# Shaping a minibinder against an AMP-binding enzyme

Our target is an AMP-binding enzyme from Actinomycetes.

Target sequence, possibly a single domain: MIVGRIKDVINRAGEKVSAEEVERQLRTHPAVQDAAVIGVADTVLGERTYAFVVLDQADIRPSAMKEFLRGRGLATYKIPDRLIPVPQLPRTPMGKVDKKALRKLAPAVE

Starting binder: SDEDEEEAKKIAEEAEKLPPDEFVKFLAEKTAGNPNLQIYIAKRMAKRILRIMDYSKLSRKQKNKLWDMLMKYIESEDQ

Every structure here, and every gain, loss or tie in binding, is computed rather than measured.

## Where binder helices 3 and 4 meet the target

For binding to the target, W67L+D78Q is predicted to be highly detrimental. In the starting design, our first baseline, binder W67 lies against target V86, P87, Q88 and L105 and hydrogen-bonds to the Q88 backbone. Binder D78 forms a salt bridge with target K104. Leucine cannot supply that hydrogen bond, nor glutamine the charge, but the candidate has no reliable placement, so either loss could matter.

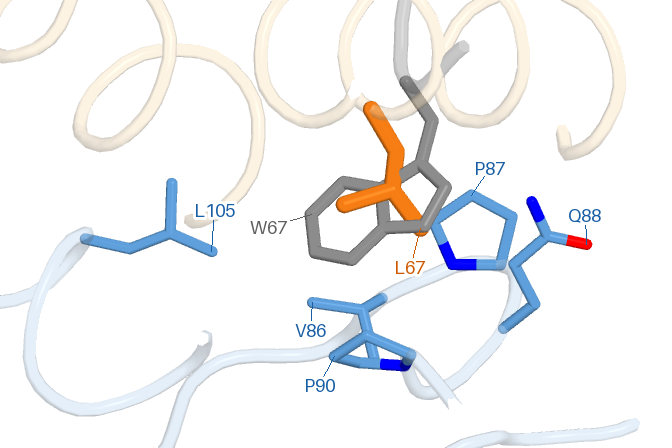
W67L near target V86, P87, Q88 and L105, with the old side chain in gray, the new one in orange and target residues in blue. In every panel, a dashed line is a polar contact in that particular model; some don't hold up in repeat predictions, and the text doesn't count them.

Here we examine K47H+R60M+W67F, and predicted binding is greatly diminished. In the baseline, binder K47 rests on target A108 and E110, while binder R60 hydrogen-bonds to the backbone of target L55 and P87. Methionine and phenylalanine lack the hydrogen-bond donors of the side chains they replace. That is a plausible cause, though we have no dependable complex to inspect.

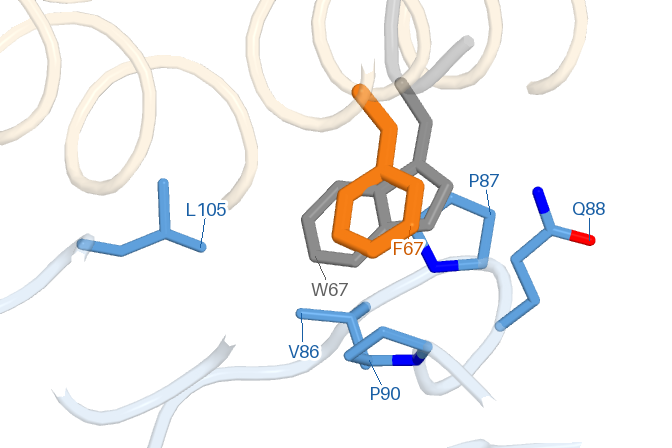
W67F beside target V86, P87, Q88 and L105.

Computed affinity following K47L+L50W turns out far lower. The original binder residues sit by the target's C-terminal end, with L50 against target A108 and V109. Tryptophan may be too bulky there, but the new arrangement is uncertain, and we cannot separate its effect from the loss of the lysine.

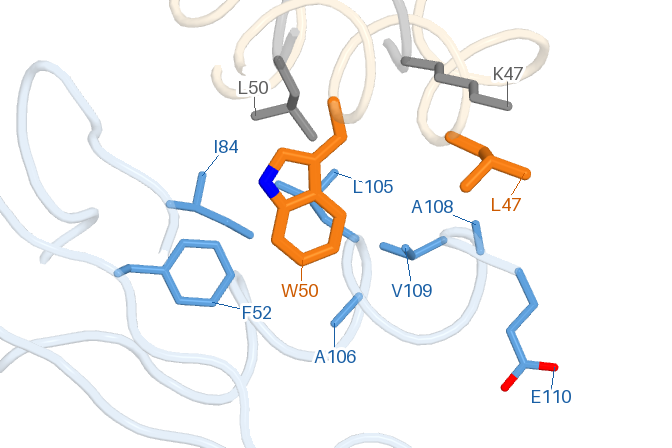
K47L+L50W with target L105, A108, V109 and E110.

What A46L+M53I+R60E does, basically, is sharply reduce predicted binding. In the baseline, binder A46 grazes target A108, and binder M53 leans on target P87. The candidate finds no convincing position. One suspect is R60E, since glutamate cannot donate hydrogen bonds to backbone carbonyls as arginine does.

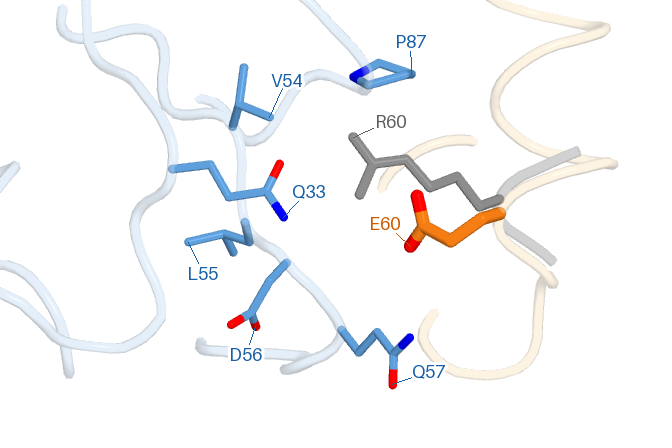
R60E near target Q33, L55 and P87.

Modelling K47R+M53I+D54L suggests poorer binding. Locally, things look reasonable: binder R47 hydrogen-bonds to the target's E110 backbone, I53 still meets target P87, and L54 reaches target I84 as well as P85. The cost may lie elsewhere, since binder D78 comes near the like-charged target D98 and binder M71 leaves target L105.

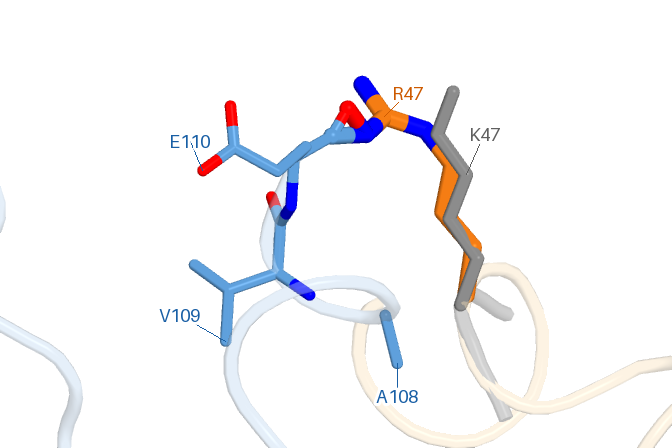
K47R alongside target A108, V109 and E110.

In the K47E+R51N+N64D variant, the binder's predicted hold is about unchanged. The binder shifts, with E47 against target P107, N51 hydrogen-bonding to target R82 and D64 against target P87. Meanwhile, binder L50, M53 and D54 give up target A108, P87 and P85, respectively. Gains and losses appear to cancel, and the starting design remains our baseline.

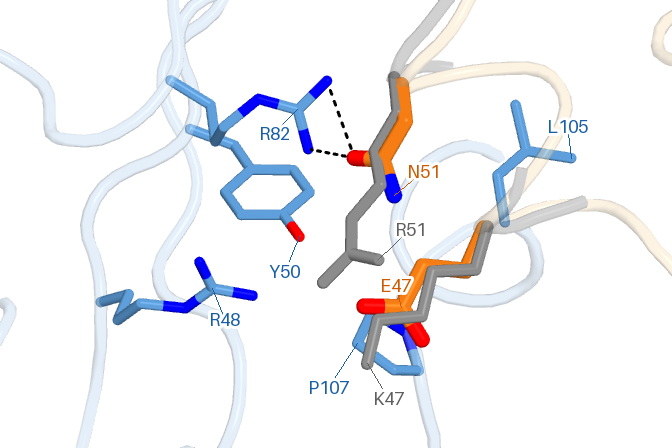
K47E+R51N near target R82 and P107, with the old binder laid onto the new pose.

## Around target D98, K104 and P85

E75R+E77L is predicted to be highly beneficial for binding. Binder E75 has no steady partner, whereas R75 forms a salt bridge with target D98 and a hydrogen bond to the target's R91 backbone. Binder L77 settles against target K104, which the glutamate only brushes. Arginine plausibly suits the acidic loop, while leucine can use the hydrocarbon stem of the lysine. Both substitutions enter the baseline.

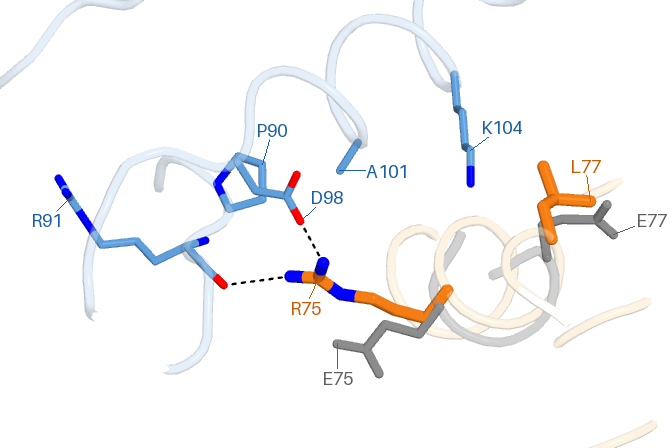
E75R+E77L with target R91, D98 and K104.

Now we examine D54I+N64T, which enhances predicted binding. Binder I54 covers target I84 and P85, where aspartate meets only P85, and binder M53 picks up target V86. Threonine gives up binder N64's hydrogen bond to target Q88, so better nonpolar packing seems the likelier benefit. Notice that D54L reaches the same patch in a losing candidate: the accompanying substitutions may matter. We carry both changes forward.

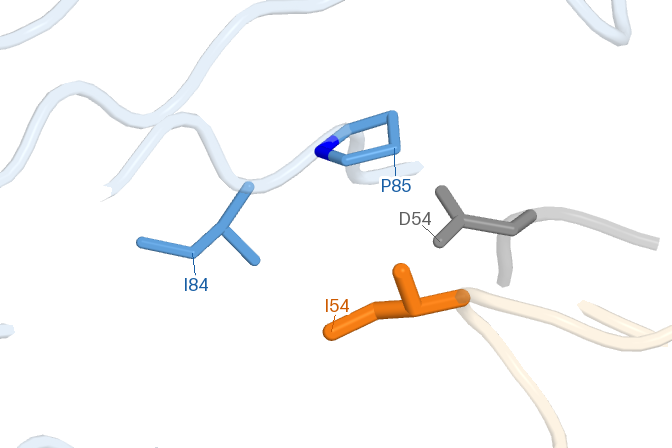
D54I beside target I84 and P85.

Predicted affinity after R75G+D78L turns out much lower. Glycine drops the links to target R91 and D98, and leucine drops the salt bridge to target K104. Neither finds a steady replacement, and the binder shifts, taking its M53 off target V86 and P87. These charged side chains may together help keep the binder aligned.

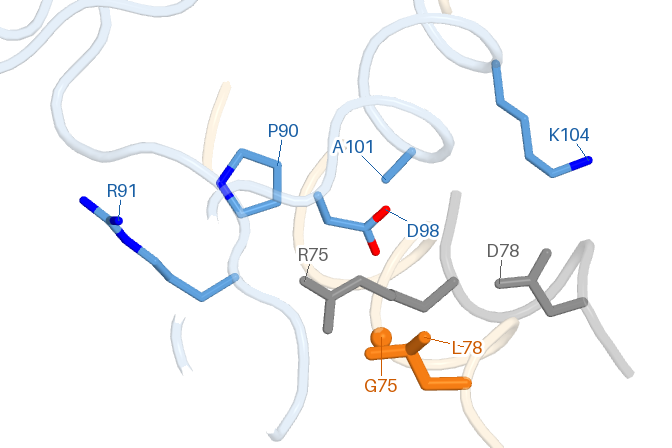
R75G+D78L near target R91, D98 and K104.

## The target's C-terminal helix and Q88 loop

What L50F+D68T does is cut predicted binding steeply. Binder L50 fits against target L105, A108 and V109. In the shifted complex, phenylalanine keeps L105 but otherwise meets target Y50, F52, A106 and P107. Binder T68 loses the aspartate's faint touch on target Q88. As with tryptophan, an aromatic ring at binder position 50 may not fit the original arrangement.

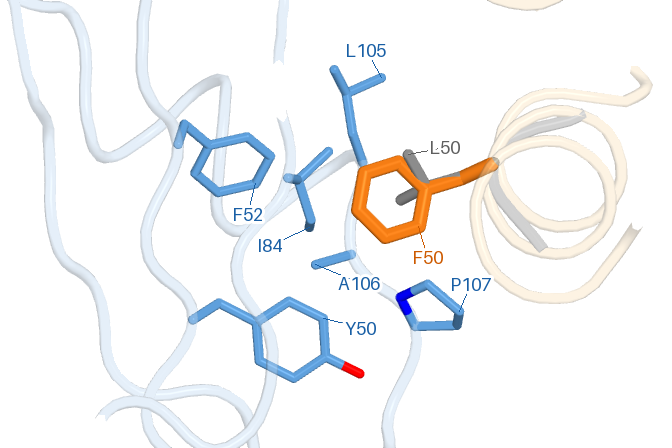
L50F among target Y50, F52, L105 and P107, with the old binder superimposed on the new pose.

Modelling W67F+D68N+R75E points to poorer binding. Binder F67 stays on target V86, P87 and Q88 but loses L105 and the hydrogen bond to the Q88 backbone. Binder N68, like the aspartate, only skims target Q88. Returning to E75 removes the links to target R91 and D98, so either position 67 or 75 could account for the decline.

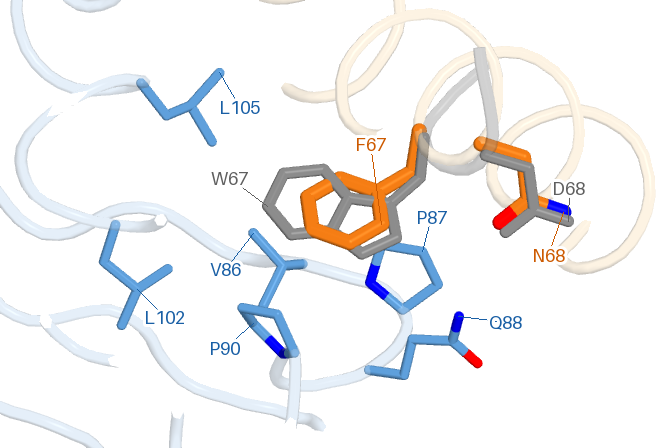
W67F+D68N with target V86, P87, Q88 and L105.

In the D68M+R75S variant, the binder's computed hold is far weaker. Binder M68 does make fuller contact with target Q88, but serine is short and uncharged, and the links to target R91 and D98 disappear. The binder also moves, pulling its K47 and L50 off target A108. The added packing apparently cannot compensate.

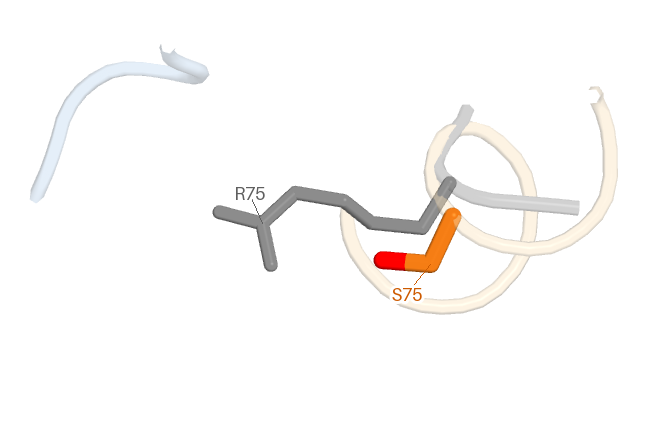
R75S, with the old binder laid onto the new pose and no target residue near enough to draw.

For binding, R60D+K63V is expected to be very detrimental. Aspartate loses binder R60's hydrogen bond to the target's L55 backbone, although V63 sits more firmly on target P87 than the lysine does. Methionine, glutamate and now aspartate at binder position 60 all accompany large losses. That suggests a need for a long hydrogen-bond donor, though none is tested alone.

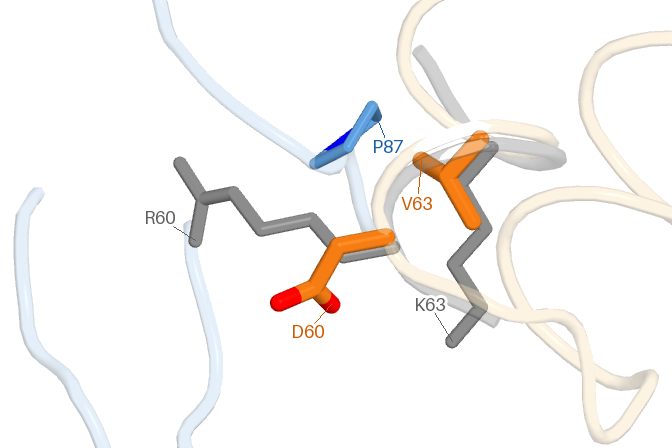
R60D+K63V beside target P87, with the old binder overlaid on the new pose.

## The surface around target P90, A101 and L105

Here we examine L50M+I74A, and predicted binding is enhanced. Flexible binder M50 keeps the leucine's partners, target L105, A108 and V109. Binder A74 retains target A101 and L105 while releasing K104. Elsewhere, binder W67 gains target F52 and L102, and binder T64 settles on target P87. Perhaps the smaller residue at 74 lets the helix seat more snugly. This pair joins the baseline.

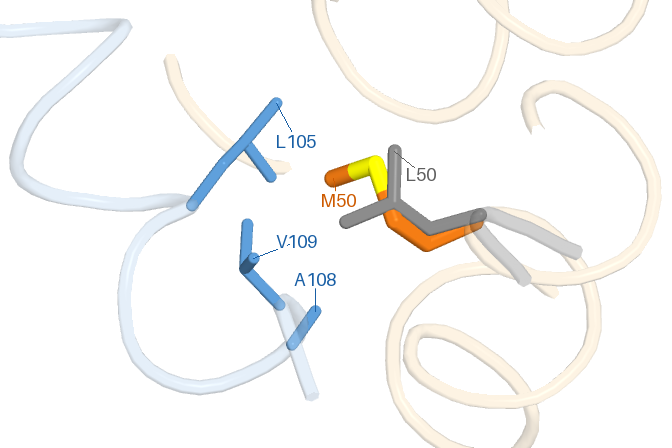
L50M against target L105, A108 and V109.

Computed affinity following K47R+R75H+L77F comes out lower. Binder R47 adds a hydrogen bond to the target's E110 backbone. However, binder H75 offers target D98 only a hydrogen bond and loses target R91, while F77 leaves target K104. Histidine is shorter than arginine and mostly neutral, so it is probably an incomplete substitute.

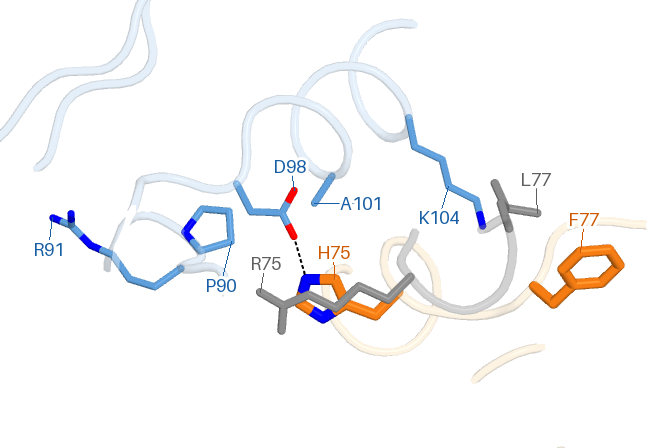
R75H+L77F near target R91, D98 and K104.

What I54W+M71F does, basically, is greatly reduce predicted binding. Binder W54 keeps target P85 but trades I84 for P62, and binder F71 keeps target P90 but trades L105 for A101. Binder R60 also loses its hydrogen bond to the target's P87 backbone. One or both rings may be too large for the fit that the slimmer side chains allow.

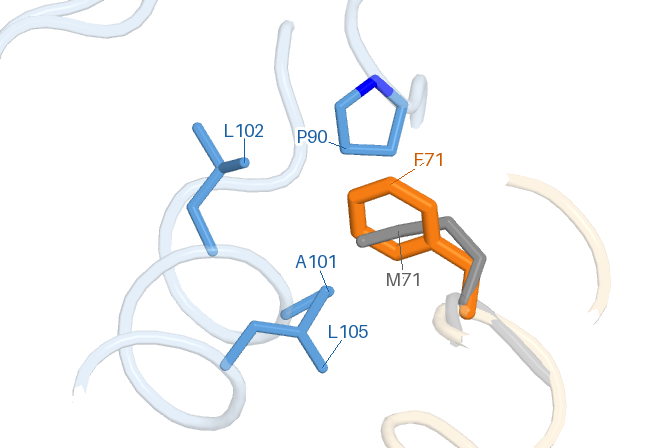
M71F among target P90, A101, L102 and L105.

Modelling R75G+L77E suggests weaker binding. Glycine again loses target R91 and D98, and binder E77 makes no steady contact where leucine rests on target K104. You might expect glutamate to pair with that lysine, but a nearby opposite charge does not guarantee a salt bridge. The baseline stays as it is.

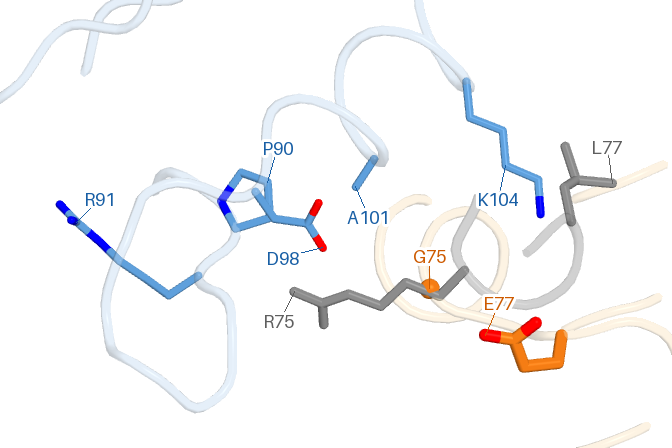
R75G+L77E with target R91, D98 and K104.

In the F23M+M53I+M71V variant, the binder's predicted hold is stronger. Binder position 23, in helix 2, has no steady target contact before or after. Binder I53 only grazes target P85, V86 and P87, where methionine presses on the latter two, and V71 keeps target P90 but loses L105. Binder K63 gains target P87, while binder M50 leaves target L105. These contacts do not readily explain the improvement. All three substitutions are kept.

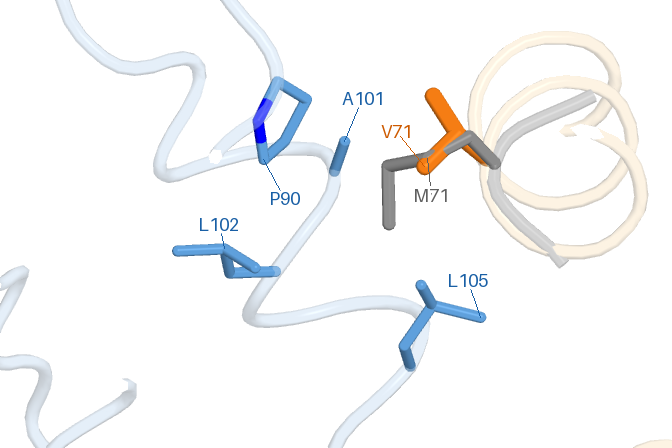
M71V near target P90, A101, L102 and L105.

## The interface as a whole

That candidate is our best overall, predicted to bind far better than the start, and with a confidently modelled interface. It carries F23M+L50M+M53I+D54I+N64T+M71V+I74A+E75R+E77L.

Final binder: SDEDEEEAKKIAEEAEKLPPDEMVKFLAEKTAGNPNLQIYIAKRMAKRIMRIIIYSKLSRKQKTKLWDMLVKYARSLDQ

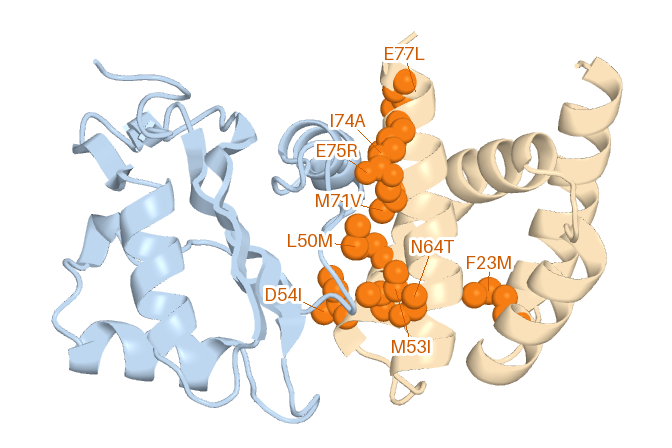
The whole final complex, with the target in pale blue, the binder in pale orange and side chains that differ from the start as orange spheres.

So what does this target want? Our substitutions always come in groups, so the preferences at single positions are inferences. At the center, the predictions favor tryptophan at binder position 67, covering target F52, V86, P87, L102 and L105 while hydrogen-bonding to the Q88 backbone. They favor an arginine on either side: binder R60 for target Q33 and the P87 backbone, and binder R75 for target D98 and the R91 backbone.

Around these anchors, they favor nonpolar side chains of modest size. That means leucine or methionine at binder 50 for target A108 and V109, isoleucine at 54 for target I84 and P85, valine at 71 for target P90, alanine at 74 for target A101 and L105, and leucine at 77 for target K104. At the edges, the best design keeps K47 against target A108 and E110, and an acidic D78, now paired with target K100.

The predictions argue against shrinking binder W67, replacing either anchoring arginine, or placing aromatic rings at binder positions 50, 54, 71 and 77.